User: What surface does the binder cover on this putative bacterial tRNA (adenine(37)-N6)-methyltransferase?

The target: MISIKPIATVKNSIDAPQDDYWGSVISDIVLEDEIPDETLIGLSSFSHVTVIFYMHKVIDEKICLGARHPRNNSNIEPVGILSQRGKNRINKIGVTDCSIVNVSGNTLRVKGLDAINGSLVVDIKPVFKQFLVDKEAVTQPVWVDSVMSDYFNV

The starting minibinder, 63 residues: GPEEEKKKRQLINVIMSNVIYLAPVSPEEEAEIRAKTRGFSVEELKTLLKALVEINDIVKALQ

Structure prediction before any mutation:
């Protein structure tokens, strides 16, 4: 068994599950009391941060241990849960690159985090160019374009 | 329809996340903003949100 402690909590105006329009969501990532503000020193020198979070409102009974239709869209063949980014996944972990709005005290403000209010942050890492895949080399099945069409849109 | 109302609710949530970046709002003020925006169409809400994002970007750049 592995145990991991959350380091922060997400604060925003999104109190319930939301499918789309995440690109312009502004969220505060507020460090837990035991995590010193010093852990954020230097972060404001980066434009982007990767946020790793726990989707605390995902119900255990809804966890997919196999394959399912993305977005419950029966026009798309079932896809294994590890071959998609759906929330009903085994460990309920989300991973999203966000733009940094500012860092102030114990609070990191970001844009584009697809987490609801109260989500637990497990870790954050600044985005280095060296960790990015070459976007021009990336390919994906056509169904991804369909399910993502409004996901990060305004 | 139910699909359109779902889109409107989601867009209003994102609008609220951008409003609180500009200034703190009370729960009563938030409720009033949500009520006033509920009368807008999906396209009007998208336009409003795009403008609000532009304003927030400008404000950030001046800091």
């Amino acid at each position: 068994m592995i145990s991991i402690k959350p380091i922060a909590t997400v604060k925003n105006s999104i109190d319930a599950p939301q499918d789309d329009y995440w690109g312009s969501v502004i969220s505060d990532i507020v460090l837990e009391d035991e995590i010193p503000d010093e852990t954020l020193i230097g972060l404001s020198s980066f434009s982007h941060v990767t946020v790793i979070f726990y989707m605390h409102k995902v119900i255990d009974e809804k966890i997919c241990l196999g394959a399912r239709h993305p977005r419950n869209n029966s026009n798309i063949e079932p896809v294994g849960i590890l071959s998609q980014r759906g929330k009903n996944r085994i460990n309920k972990i989300g991973v999203t690159d966000c733009s940094i709005v500012n860092v102030s005290g114990n609070t990191l403000r970001v844009k584009g985090l697809d987490a609801i209010n109260g989500s637990l942050v497990v870790d954050i890492k600044p985005v280095f160019k060296q960790f990015l895949v070459d976007k021009e080399a990336v390919t994906q099945p056509v169904w991804v374009d369909s399910v993502m069409s409004d996901y990060f849109n305004v | 329809g139910p699909e359109e109302e779902k889109k409107k609710r989601q867009l209003i949530n994102v609008i609220m996340s951008n409003v609180i970046y500009l200034a703190p709002v009370s729960p009563e003020e938030e409720a009033e903003i949500r009520a006033k925006t509920r009368g807008f169409s999906v396209e009007e809400l998208k336009t409003l949100l795009k403008a609000l994002v532009e304003i927030n970007d400008i404000v950030k750049a001046l800091q």

Expert: It covers loops around the target's Ser13, Tyr21 and Val154, and strand residues including Ile26 and Lys111, using its first and third helices. All structures and binding outcomes here come from computation, not from measurement.

User: The first step puts glutamate in place of the binder's Val14 and tyrosine in place of Leu49. Val14 packs against target Tyr21, Ser24 and Val25, and Leu49 against Val154. What happens?

Expert: The pair is predicted to destabilize the complex, and no reliable pose emerges. Burying a charge or adding a bulky ring could be responsible. The starting design remains the incumbent, the best so far.

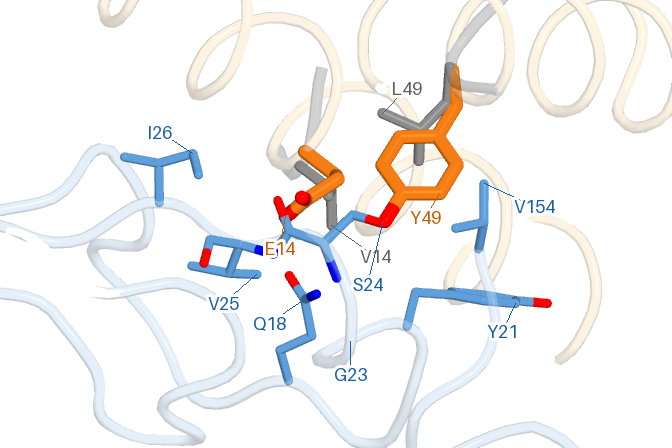
Glu14 and Tyr49 laid onto the earlier pose near target Tyr21, Val25 and Val154, with old side chains gray, new ones orange and target residues blue. Each close-up shows one of several predicted models, with close polar atoms joined by dashes; some don't hold up in repeat predictions, and the text doesn't count them.

User: Next come methionine in place of Gln10 and threonine in place of Ser17. Gln10 touches target Gln18, Tyr21 and the Asp20 backbone; Ser17 touches Ser13, Val25 and Ile26.

Expert: Together they are predicted to stabilize the complex, and both carry forward. Met10 lies along target Gln18 through Tyr21. Thr17 keeps a hydrogen bond to the Ile26 backbone and packs against Ile14 and Ile26. Added nonpolar contact from either may help.

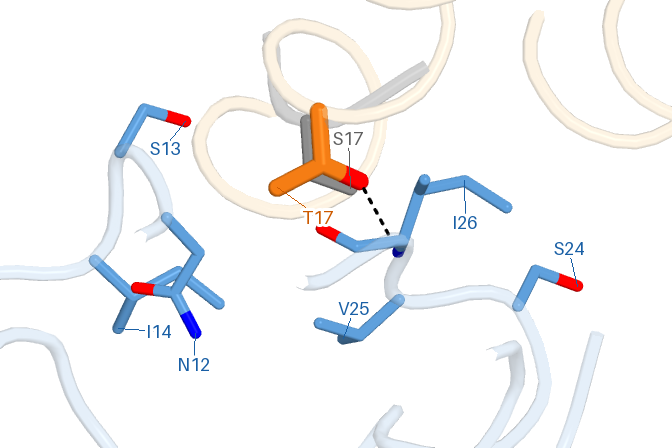
Threonine in place of Ser17, near target Ile14 and Ile26.

User: What about phenylalanine in place of the binder's own Tyr21, which rests on target Ile26, Val101 and Arg109?

Expert: Predicted stability is about the same, so tyrosine stays. The ring still meets Val101 and Arg109, though not Ile26, suggesting the hydroxyl is dispensable.

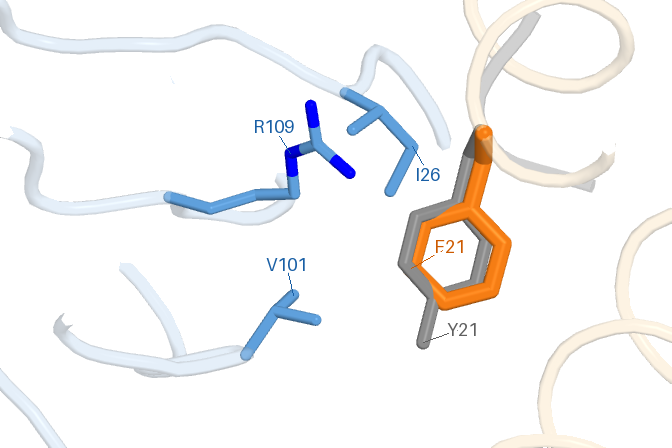
Phenylalanine in place of binder Tyr21, near target Ile26, Val101 and Arg109.

User: And histidine in place of Asn13, with aspartate in place of Glu30? Asn13 packs on target Ile14 and hydrogen-bonds to Gln18, while Glu30 grazes Ser13.

Expert: These are predicted to destabilize the complex, leaving the pose uncertain, and are dropped. Disturbing the Gln18 bond is a plausible but untested cause.

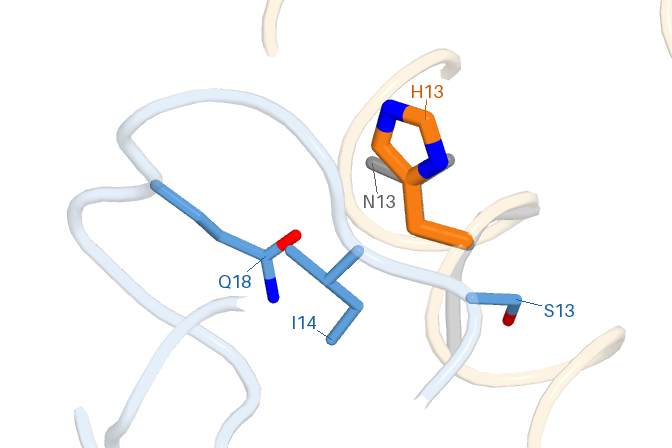
Histidine in place of Asn13, near target Ser13, Ile14 and Gln18.

User: Suppose we put arginine in place of Met10 and serine in place of Thr17, which cover the target's Gln18 loop and its Ile14 and Ile26, respectively.

Expert: That is predicted to destabilize the complex greatly, with no dependable pose, so the incumbent stands. Both mutations may give up nonpolar packing.

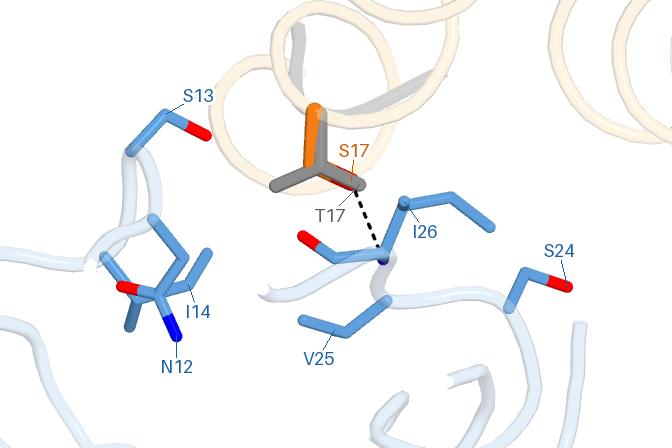
Serine in place of Thr17, near target Ile14 and Ile26.

User: How about arginine in place of Lys50, which leans on target Val154, and lysine in place of Ala51, which has no lasting contact?

Expert: This step is predicted to stabilize the complex and gives a new incumbent. Arg50 only brushes Val154 and Lys51 finds no steady partner, so the contacts don't explain the gain.

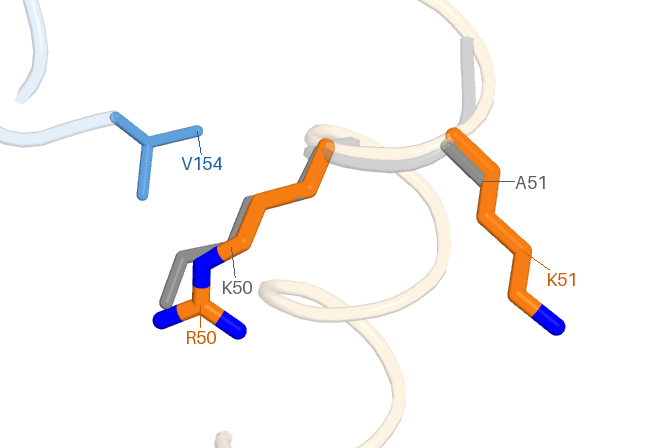
Arginine in place of Lys50 and lysine in place of Ala51, with target Val154.

User: Lys7 now packs against target Tyr21. What does glutamine in place of Lys7 do?

Expert: It leaves predicted stability essentially unchanged and isn't kept. Gln7 packs on Tyr21 and adds a hydrogen bond, which perhaps just replaces one to water.

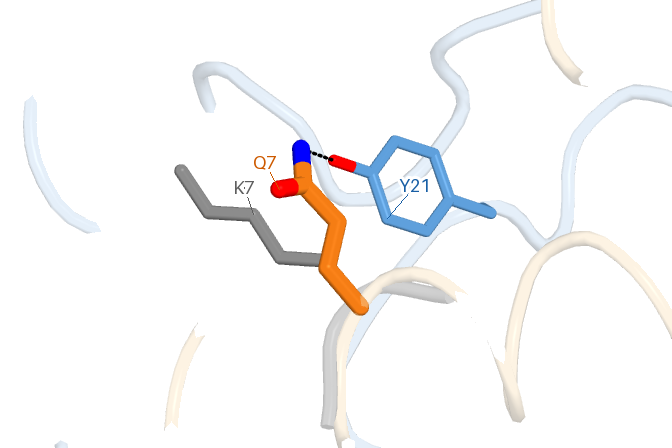
Glutamine in place of Lys7, beside target Tyr21.

User: And histidine in place of Ile20, which hardly reaches target Ser13?

Expert: The modelled complex is about as stable as before, and Ile20 stays. Histidine makes the same glancing contact, probably too peripheral to matter.

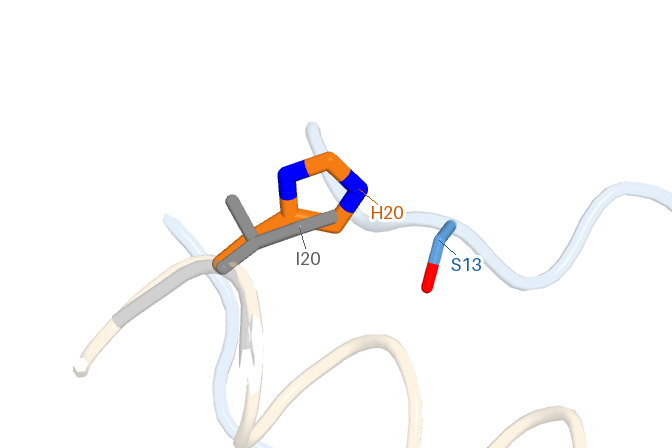
Histidine in place of Ile20, near target Ser13.

User: Now take leucine in place of Met10 and tryptophan in place of Thr17. Met10 lines the target's Gln18 loop; Thr17 contacts Ser13, Ile14 and Ile26.

Expert: The combination is predicted to destabilize the complex severely and is discarded. No trustworthy pose results. Tryptophan is likely too large so near the target's backbone, though leucine may contribute.

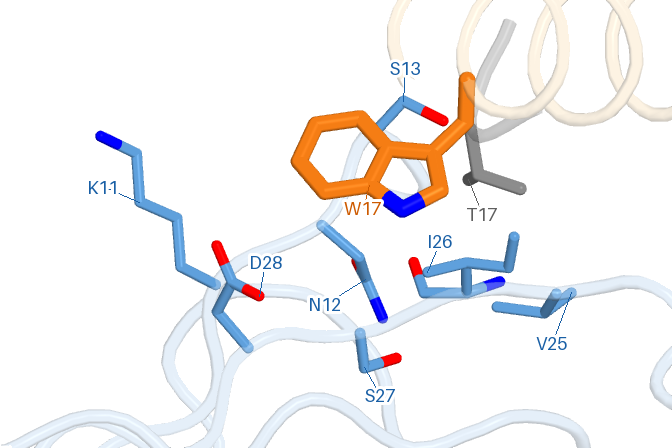
Tryptophan in place of Thr17, near target Ser13, Val25 and Ile26.

User: Asn18 hydrogen-bonds to the backbone of target Ser24 and packs on Ile26. What about threonine in place of Asn18?

Expert: It is predicted to destabilize the complex sharply, so Asn18 stays. Thr18 scarcely meets either residue, and binder Asp57 loses its salt bridge to target Lys111. Branching close to the backbone may disturb how the helices sit.

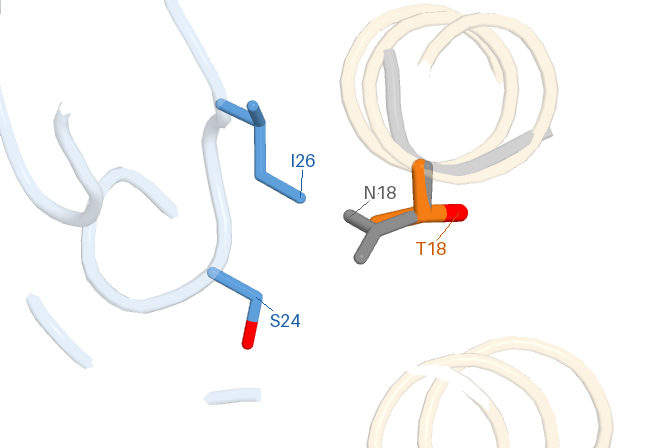
Threonine in place of Asn18, near target Ser24 and Ile26.

User: What of glutamine in place of Met10, on the target's Gln18 loop, plus valine in place of Ile20, at the fringe by target Ser13?

Expert: No real change in stability is predicted, and the incumbent holds. Gln10 hydrogen-bonds to target Gln18 and the Asp20 backbone, and Val20 still skims Ser13. Polar bonds apparently can substitute for methionine's packing, hinting that Thr17 drives the earlier gain.

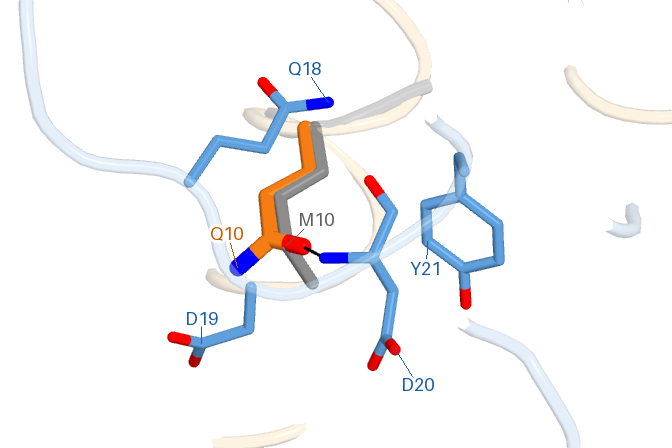
Glutamine in place of Met10, along target Gln18, Asp19, Asp20 and Tyr21.

User: Then consider serine in place of Thr17 alone. The threonine hydrogen-bonds to target Ser13 and Ile26 and packs against Ile14 and Ile26.

Expert: Serine is predicted to destabilize the complex, so threonine remains. Both hydrogen bonds survive, but the Ile14 contact disappears, suggesting that threonine's methyl group fills a useful space.

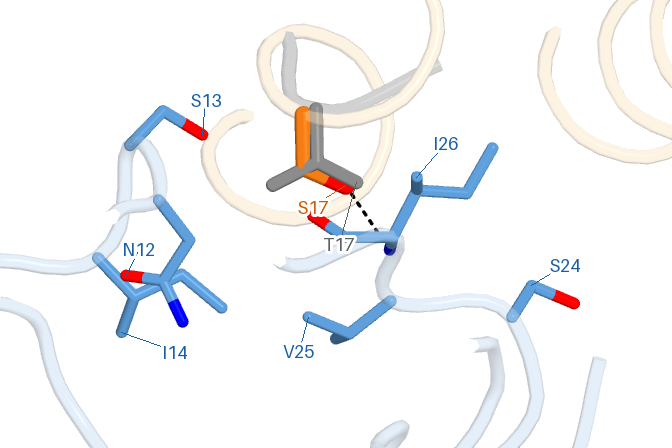
Serine in place of Thr17, near target Ser13, Ile14 and Ile26.

User: And isoleucine in place of Val14, which sits among target Tyr21, Ser24 and Val25?

Expert: That single extra carbon is predicted to destabilize the complex greatly, with no convincing pose. Valine stays. The site seems too tight for anything longer, which would also fit the glutamate result.

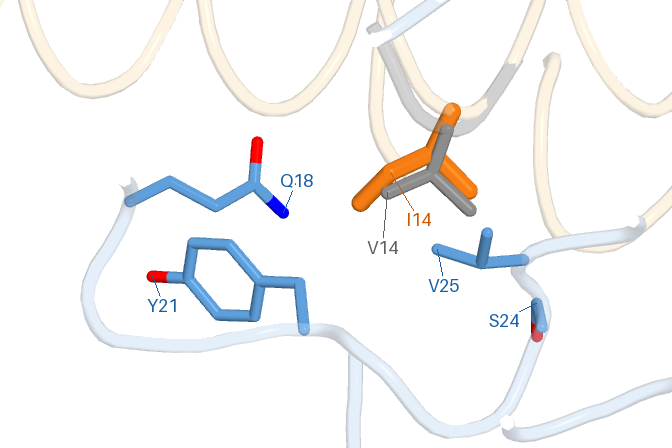
Isoleucine in place of Val14, near target Tyr21, Ser24 and Val25.

User: Next are threonine in place of Glu30, which grazes target Ser13, and asparagine in place of Leu49, which packs on Val154.

Expert: They are predicted to destabilize the complex heavily, and neither is kept. Thr30 has no steady contact, while Asn49 touches Val154 and hydrogen-bonds to target Ser24. That bond may be poor compensation for leucine's hydrophobic surface, though the two mutations' effects aren't separated.

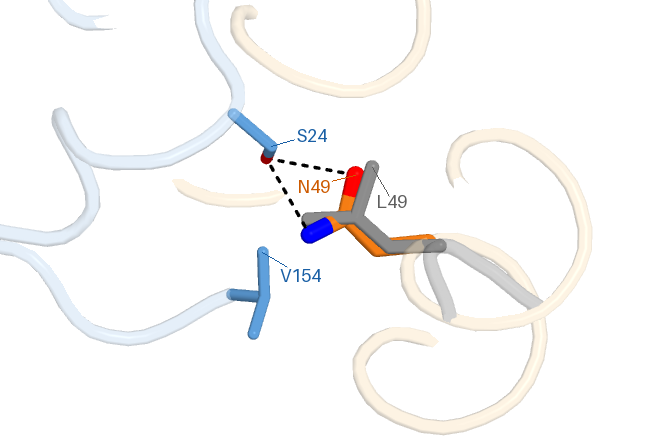
Asparagine in place of Leu49, near target Ser24 and Val154.

User: What about serine in place of Val53 and alanine in place of Lys60? Val53 brushes target Ser24 and Lys111; Lys60 packs on Val101 and hydrogen-bonds to the Ile100 backbone.

Expert: This pair is predicted to stabilize the complex and joins the incumbent. Ser53 hydrogen-bonds to Ser24 and Lys111, Ala60 just skims Val101, and binder Asn56 now packs on target Ile26. A hydroxyl plausibly suits those polar neighbours better than valine, but either mutation could deserve credit.

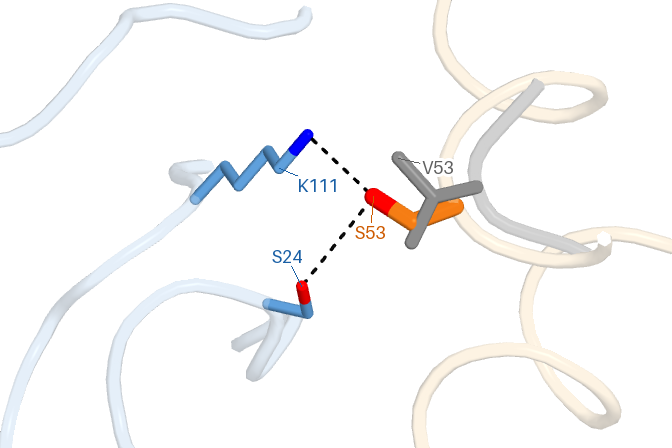
Serine in place of Val53, near target Ser24 and Lys111.

User: Take methionine in place of Asn13, which touches target Ile14 and Gln18, with histidine in place of Thr17, which meets Ser13, Ile14 and Ile26.

Expert: The step is predicted to destabilize the complex substantially and is set aside. Met13 keeps Ile14 but loses the Gln18 bond. His17 retains its partners and adds Val25, yet binder Met10, Val14 and Asn18 lose packing on target Asp20, Tyr21 and Ile26, respectively. The ring may wedge the helix away.

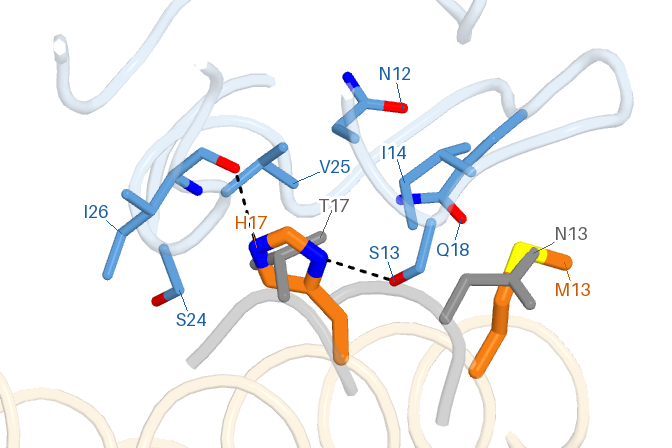
Histidine in place of Thr17 and methionine in place of Asn13, near target Ile14, Gln18 and Ile26.

User: And glycine in place of Asn18, which bonds to the target's Ser24 backbone and rests on Ile26?

Expert: Glycine is predicted to stabilize the complex and is carried forward. It hardly touches Ile26, and Thr17 loses its bond to target Ser13, but Ser53 gains a backbone hydrogen bond to target Lys111. Removing the side chain may let the binder settle closer, where threonine's branch would obstruct it.

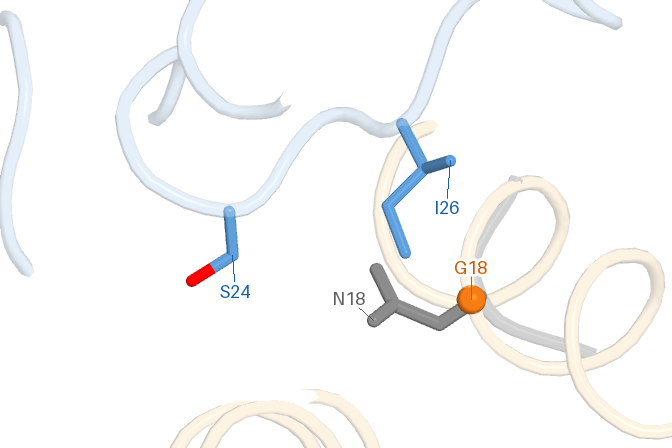
Glycine in place of Asn18, near target Ser24 and Ile26.

User: What about glutamine in place of Lys7, now barely reaching target Tyr21, with arginine in place of Glu32, which has no steady contact?

Expert: Predicted stability hardly moves, so the incumbent stays. Gln7 hydrogen-bonds to Tyr21 and binder Met10 gains a backbone bond to target Gln18, while Arg32 finds no partner. Such bonds at the edge seem to add little.

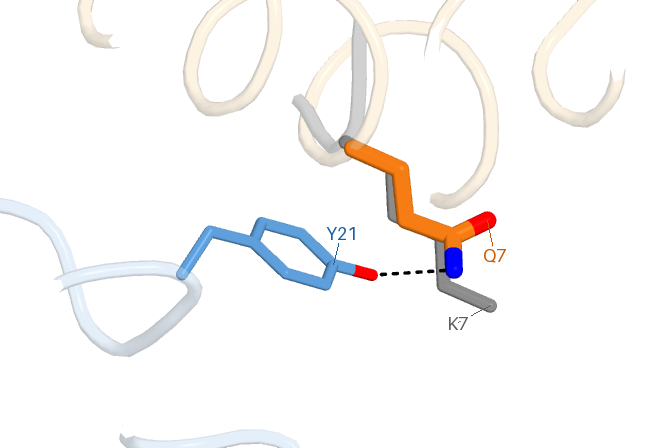
Glutamine in place of Lys7, next to target Tyr21.

User: Which design is best overall?

Expert: The one carrying Met10, Thr17, Gly18, Arg50, Lys51, Ser53 and Ala60. Its complex is predicted to be far more stable than the starting one, with a confidently modelled interface.

Its sequence: GPEEEKKKRMLINVIMTGVIYLAPVSPEEEAEIRAKTRGFSVEELKTLLRKLSEINDIVAALQ

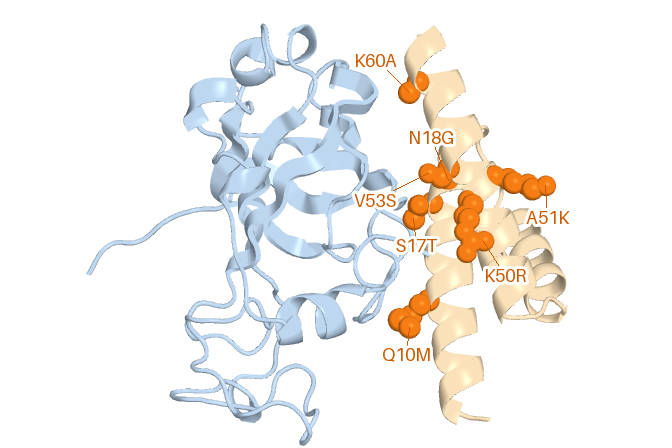
The final complex, with the target pale blue, the binder pale orange and side chains that differ from the start as orange spheres.

User: So what does this target want from a binder?

Expert: The predictions favor a close-fitting first helix: valine at 14 against target Tyr21, Ser24 and Val25, threonine at 17 against Ile14 and Ile26, and glycine at 18. Position 10 accepts methionine or glutamine along the Gln18 loop, and position 21 either tyrosine or phenylalanine against Val101 and Arg109. Binder Leu11 also packs on target Tyr21, and Lys6 pairs with Asp19, though neither is varied.

On the evidence of paired mutations, they also favor asparagine at 13 for target Gln18, leucine at 49 for Val154, and serine at 53 for Ser24 and Lys111, near the salt bridge from binder Asp57 to Lys111.

They disfavor longer side chains at 14, serine or probably large rings at 17, and threonine at 18. An extra hydrogen bond at the rim brings little predicted benefit, and fit at the centre appears to matter more.